# Substitutions in an antibody Fv against a Roseateles STAS/SEC14 protein

The target was a STAS/SEC14 domain-containing protein from Roseateles.

Target sequence (residues cited without a prefix): MTSAWNQHGHFRLTWRGEVLVLCLEGTWNEVAAQRLREEGGRLARAHAGRPWGLLSDTAAWEGATPEALDGIWAFFEDALAHGLVAAATVIPDSFQALIIRPMAARAAAMTNFHGCASVAEAEAWLRSRGLSFGSA

Starting Fv (heavy chain H:, light chain L:, each numbered sequentially): VH: EVQLQQSGPELVKPGASVKVSCKASGYTFTSSDIYWVKQSHGKSLEWIGYIRPATGRTSYNQKFKGKATLTVDKSSSTAFMHLNSLTSEDSAVYYCARYSASDDDAEGYWGQGTSVTVSS VL: DIVLTQSPASLAVSLGQRATISCKASQSLTYSFINYLNWYQQKPGQPPKLLIYAGSYRASAIPARFSGSGSGTDFTLNIHPVQEEDAATYYCQQAYSRPYTFGGGTKLEIK

Computed backbone of the complex, before any changes:
């Protein structure tokens, strides 16, 4: 039985201009998702007065417990409430992306959403939606 | 049109190795993962693993770790599966596959299969 | 590993009738509103062809006579009306957890 205190899975969050870049790694439990909601929510609220984009790099992400998936979705909903206007996801597994396509369609109905295979593609798509990554 | 063209049949002796190729065309090679599946005669399909051409990242079914090695050559848009230390249990048809999950397309594209026969 | 049990192993169906194929999983494949199950058609000498993903969604260009349903541990592929070209072996595959295992297959013959 996994200890309730142990975080499984990791993330990094960094603003690049008008885009919040989120990198996900490993297999996630609810602790990791709660950490994402707390830190991601703080960053989103600090930017809420202006439209912004999300780049989620999930290439190293290996999946999540059901509770962790709930938390990741809650983070997305909170971001939408605080100015998120476009989201691009670098998919971890094209097969998995096919399976969750109904969830991706749901996200696309709520905002500009795009799944792709590389960070470069995600960046280009976000720029095409009018978002700037600022200076390097 | 999307195509995955696999290399031809292999007849090999126990203990040998084979390298199966899967040449992709009709799409940007680095935009999708390449999956490998084994189908033994009279048996169902088994997922071997996948490789992401853009990064070379792999994921394997634990059953095939040490047996199969997946690589890509981006310049030729070709994925490879190397099978080592072959036994009769490795005799099968092997498929490469690519899934599309873009906003406009939900599809699986499969190669024609490569028969590998291990016999003395 | 998640075990998928298909039934029947084979069936014969008259042209225009309904074919019903079952796939039972050793654990639930449903999380939230996503069913982590695919269906494939494989004709002799050909690779598998994706028919249904996520339990009930048809892949691109798949005719509406193929439909998927079910949730939890019990999933069904229906083919109605059955046509000559539907003679094939059908496989389910779970996409819930690695390794992504397949069912044993169901052979459909046309009477």

All structures and binding effects described here were computed, not measured.

## Trial 1

The substitution was Y to P at position L:100, where the tyrosine had hydrogen-bonded to D93 and Q96 and rested against F95 and Q96. It yielded a binder predicted to grip the target less firmly than the starting design, which remained the baseline. Proline only grazed F95, and losing the ring and its hydrogen bonds probably explained the drop.

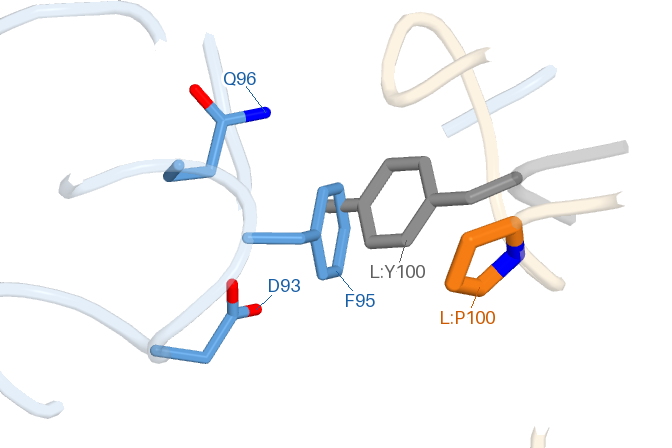
Y to P at L:100 near D93, F95 and Q96, with the old side chain gray, the new one orange and target residues blue. Here and below, any dashes link polar atoms that lie close in one sampled model; the description keeps to bonds found in a majority of the models.

## Trial 2

This trial paired F to M at position L:33 with Y to F at position L:36. L:F33 had touched P102, M103 and R106, and L:Y36 had touched I99 and I100. Set against the baseline, the variant was modelled as a roughly equivalent binder and was not kept. L:M33 found no lasting contact, while L:F36 retained both isoleucines and L:A54 reached I99, perhaps compensating.

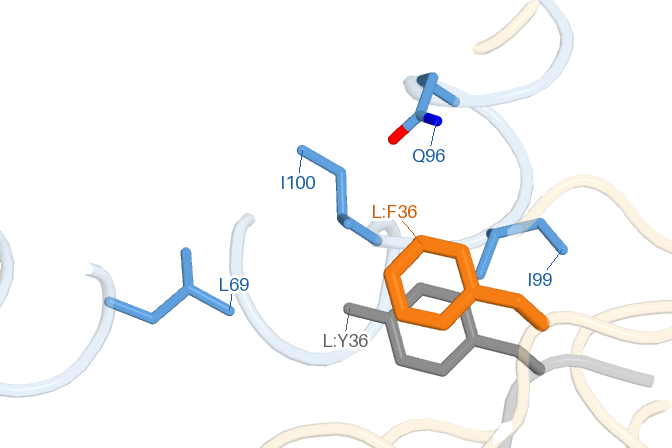
Y to F at L:36 near L69, Q96, I99 and I100.

## Trial 3

Y to K at position H:99 replaced a ring that lay against F95 and L98. With this substitution, the complex was expected to be far less stable, and the baseline stood. The variant could not be placed reliably on the target, but a charged amine was probably a poor partner for two hydrophobic side chains.

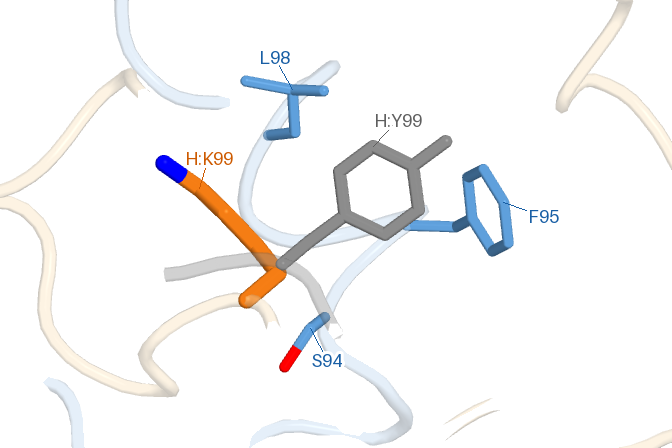
Y to K at H:99 near S94, F95 and L98.

## Trial 4

R to L at position H:57 came with Y to F at position L:31. H:R57 had hydrogen-bonded to the A59 backbone and touched A60. L:Y31 had touched P66 and L69 and hydrogen-bonded to D70 and the backbones of P66 and D70. Modelling suggested that the binder lost affinity, and both substitutions were dropped. No dependable structure emerged. Each change removed hydrogen-bonding groups, so either could have been responsible.

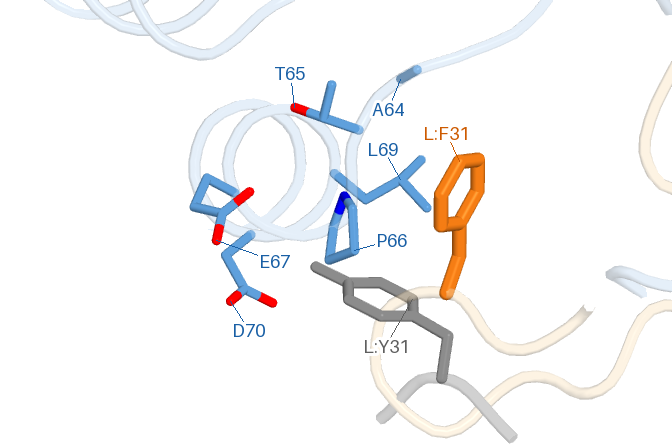
Y to F at L:31 near P66, L69 and D70.

## Trial 5

Q to L at position L:93 changed a residue in contact with F95. Afterwards, the binder was predicted to hold on about as tightly as the baseline, which was retained. Leucine also met F95, suggesting that this contact did not need the glutamine amide.

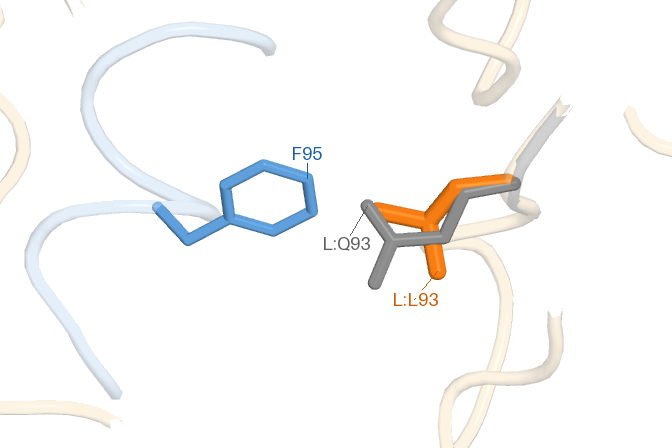
Q to L at L:93 beside F95, with the old binder overlaid on the new pose.

## Trial 6

The substitutions were R to S at position H:57 and A to P at position H:101. The arginine had engaged A59 and A60, and the alanine A97 and L98. In the computational screen, the pair was predicted to weaken binding and was discarded. H:S57 made no stable contact, H:P101 traded the alanine's packing for a backbone hydrogen bond to R101, and L:F33 lost M103 and R106. The reduced contact probably mattered, although neither substitution was tested alone.

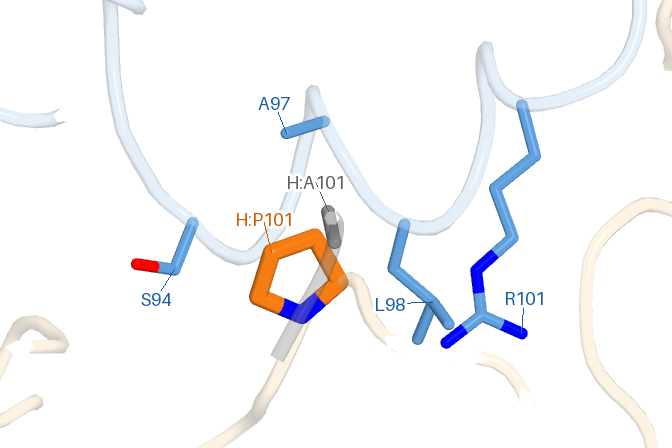
A to P at H:101 near A97, L98 and R101.

## Trial 7

S to T at position H:31 altered a residue that only brushed A117. It yielded a binder expected to grip about as firmly as the baseline, and was not adopted. Threonine touched A117 just as lightly, so its extra methyl group apparently had little to act on.

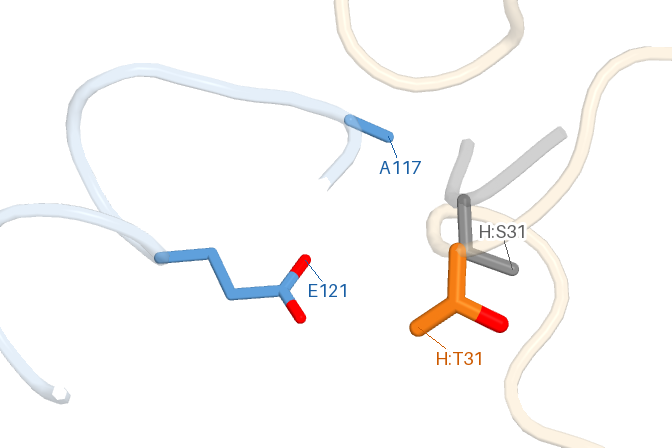
S to T at H:31 near A117 and E121.

## Trial 8

Y to R at position L:53 replaced a framework tyrosine that lay against L98 and R101 and hydrogen-bonded to the latter. Set against the baseline, the variant was modelled as a much weaker binder and was rejected. Its placement was uncertain, but a positive charge beside R101 and the nonpolar L98 was plausibly unfavorable.

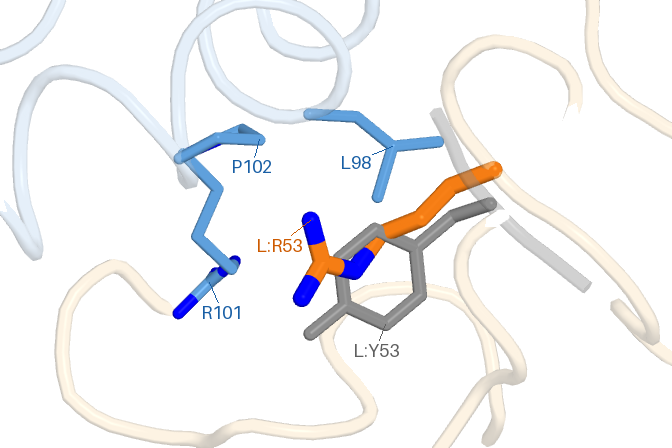
Y to R at L:53 near L98, R101 and P102.

## Trial 9

I to L at position L:34 reshaped a CDR-L1 side chain that touched P102 and M103. With this substitution, the complex was expected to be more stable, and the variant became the baseline. Leucine kept both contacts and added I100, which L:Y36 gave up. Because the two residues are isomers, the gain probably came from shape, with leucine branching farther from the backbone.

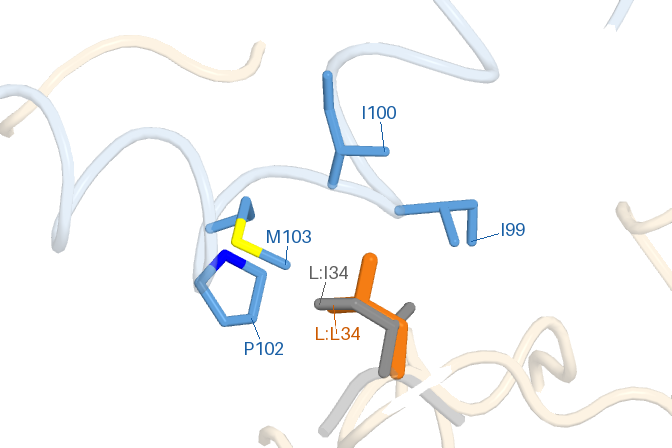
I to L at L:34 near I99, I100, P102 and M103.

## Trial 10

A to S at position H:101 was combined with Y to I at position L:53. The alanine had touched A97 and L98, and the tyrosine L98 and R101. Modelling suggested that the binder gained affinity, and both substitutions entered the baseline.

H:S101 kept the alanine's contacts and added R101, while L:I53 touched only L98. Elsewhere, H:D33 gained a hydrogen bond to S94 and no longer sat close to the like-charged D93, although L:Y100 lost its bond to Q96. Neither substitution could be credited alone, but an uncharged, hydrophobic replacement at L:53 seemed better tolerated than arginine.

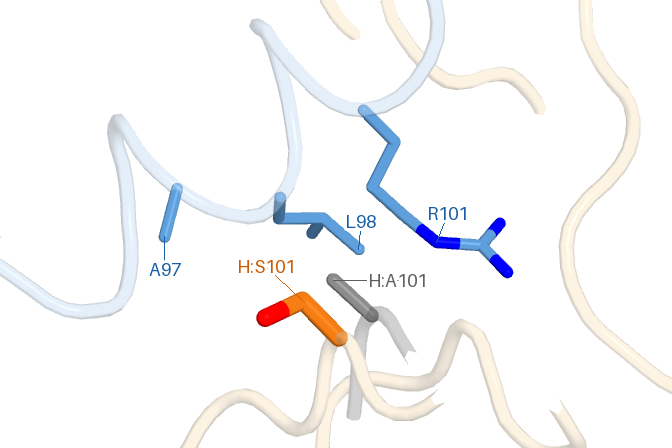
A to S at H:101 near A97, L98 and R101.

## Trial 11

Y to M at position H:50 accompanied Y to I at position L:31. H:Y50 had hydrogen-bonded to the P92 backbone and touched D93, while L:Y31 had lain against P66, L69 and D70 and hydrogen-bonded to D70. The binder was predicted to hold on more loosely than the baseline, so both tyrosines stayed. H:M50 touched only D93, L:I31 touched only L69, and L:F33 lost its packing. As in trial 4, missing hydrogen bonds were a likely cause that could not be assigned to one position.

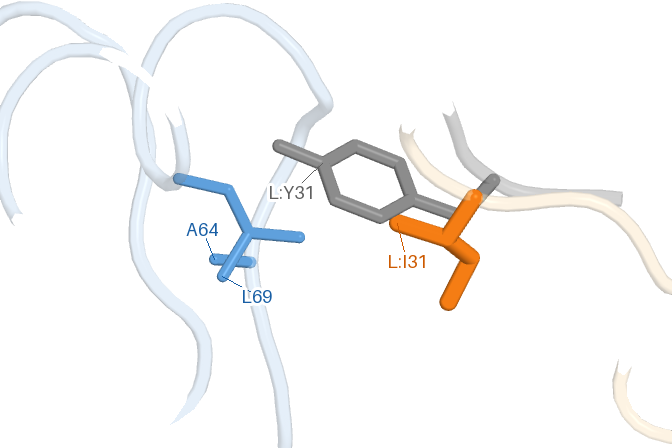
Y to I at L:31 near A64 and L69, with the old binder overlaid on the new pose.

## Trial 12

D to T at position H:105 changed a CDR-H3 residue with no consistent target contact. The substitution was predicted to weaken binding and was not kept. Threonine grazed R101, and H:S101 lost A97. These small shifts did not clearly explain the result, though the aspartate may have attracted R101 from a distance.

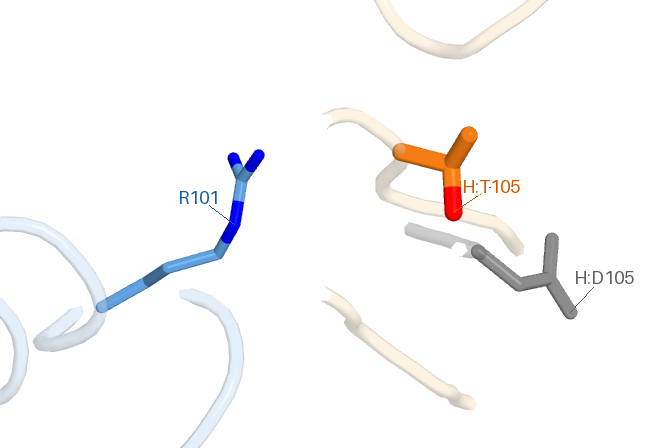
D to T at H:105 near R101.

## Trial 13

A to G at position L:95 trimmed a residue that touched F95 and I99 and hydrogen-bonded through its backbone to Q96. It yielded a binder predicted to grip more firmly, which became the baseline. Glycine kept only the hydrogen bond, but L:Y36 now reached Q96 and L:N38 reached I99. Removing the methyl group may have let the target helix settle closer to the light chain.

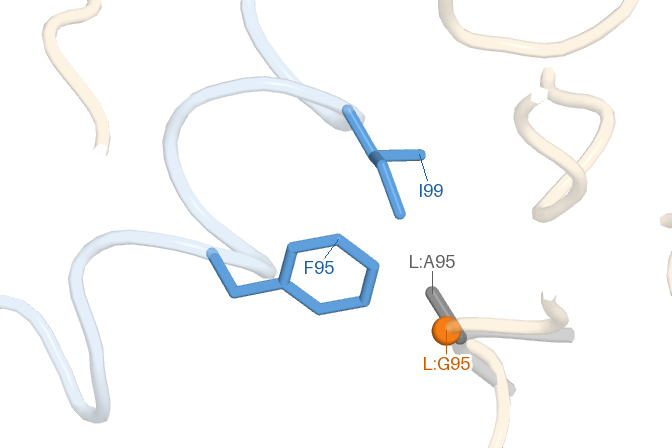
A to G at L:95 near F95 and I99.

## Trial 14

S to I at position H:102 enlarged a residue that lightly touched R101. Set against the baseline, the variant was modelled as a far weaker binder and was discarded. Isoleucine met I91, A104, F113 and G115, while L:F33 lost R106. The contacts alone did not explain so large a loss, but accommodating the bulk may have strained CDR-H3 or shifted the binder.

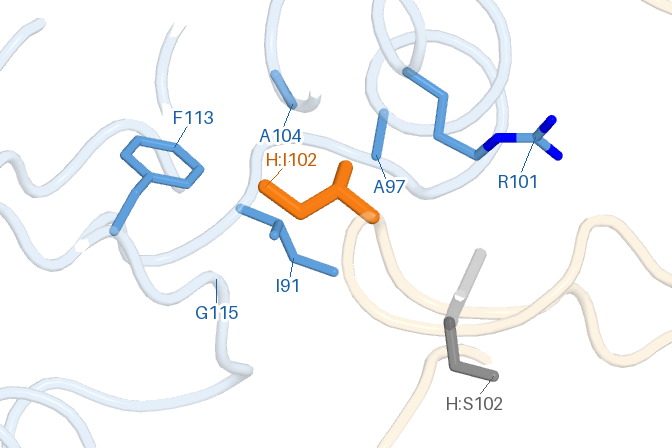
S to I at H:102 near I91, R101, A104, F113 and G115, with the old binder overlaid on the new pose.

## Trial 15

L to I at position L:34 restored the starting residue where leucine had touched I100, P102 and M103. With this substitution, the complex was expected to be less stable, so leucine stayed. Isoleucine touched I99, I100 and M103 but missed P102, and L:F33 lost its packing. Together with trial 9, this suggested that leucine was better shaped to span I100 and P102 at once.

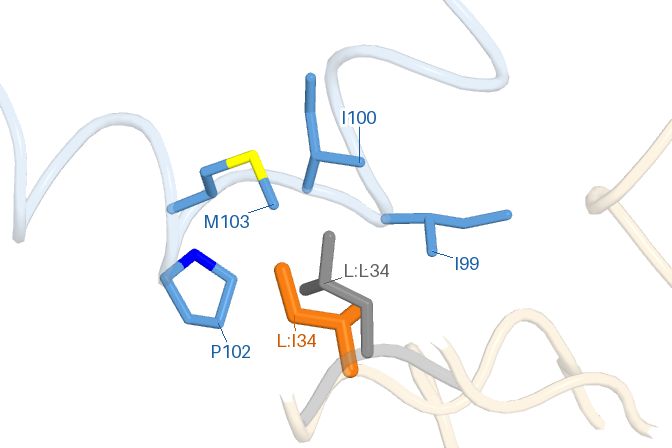
L to I at L:34 near I99, I100, P102 and M103.

## Final design

The best design came from trial 13 and was predicted to bind far better than the start, with a confidently modelled interface. It carried A to S at position H:101, I to L at position L:34, Y to I at position L:53 and A to G at position L:95.

Final Fv: VH: EVQLQQSGPELVKPGASVKVSCKASGYTFTSSDIYWVKQSHGKSLEWIGYIRPATGRTSYNQKFKGKATLTVDKSSSTAFMHLNSLTSEDSAVYYCARYSSSDDDAEGYWGQGTSVTVSS VL: DIVLTQSPASLAVSLGQRATISCKASQSLTYSFLNYLNWYQQKPGQPPKLLIIAGSYRASAIPARFSGSGSGTDFTLNIHPVQEEDAATYYCQQGYSRPYTFGGGTKLEIK

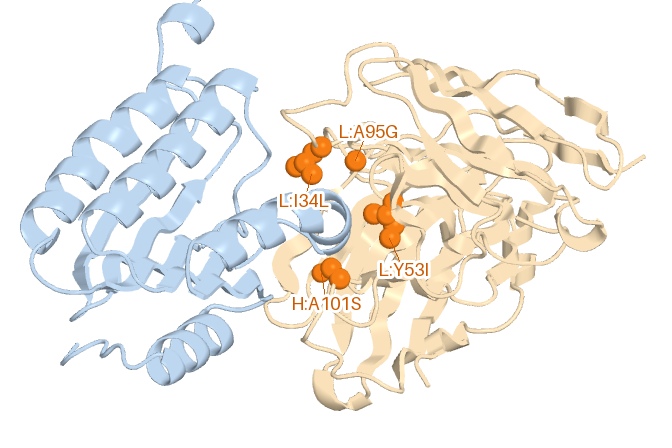
The final complex, with the target pale blue, the binder pale orange and side chains that differ from the start as orange spheres.

## What the predictions favored

The predictions favored uncharged, closely fitting side chains over the largely hydrophobic helical stretch from F95 to M103. These included tyrosine at H:99 against F95 and L98, leucine at L:34 across I100, P102 and M103, and a hydrophobic residue at L:53 beside L98. Small residues were preferred at L:95 (glycine) and H:102 (serine). Serine at H:101 was favored together with isoleucine at L:53.

Polar contacts surrounded this core. H:D33, H:Y35, H:Y50 and H:R52 hydrogen-bonded along I91 to F95, while L:Y100 hydrogen-bonded to D93 and L:R98 formed a salt bridge with it. Of these, only L:Y100 was substituted alone. Paired trials also pointed, less firmly, to keeping H:Y50, H:R57 at A59 and L:Y31 at D70. The substitutions tried at H:31, L:33, L:36 and L:93 made little predicted difference.

The predictions disfavored positive charge at H:99 or L:53, proline at L:100, isoleucine at H:102 or L:34, and threonine in place of H:D105. Extra contacts alone did not guarantee stronger predicted binding.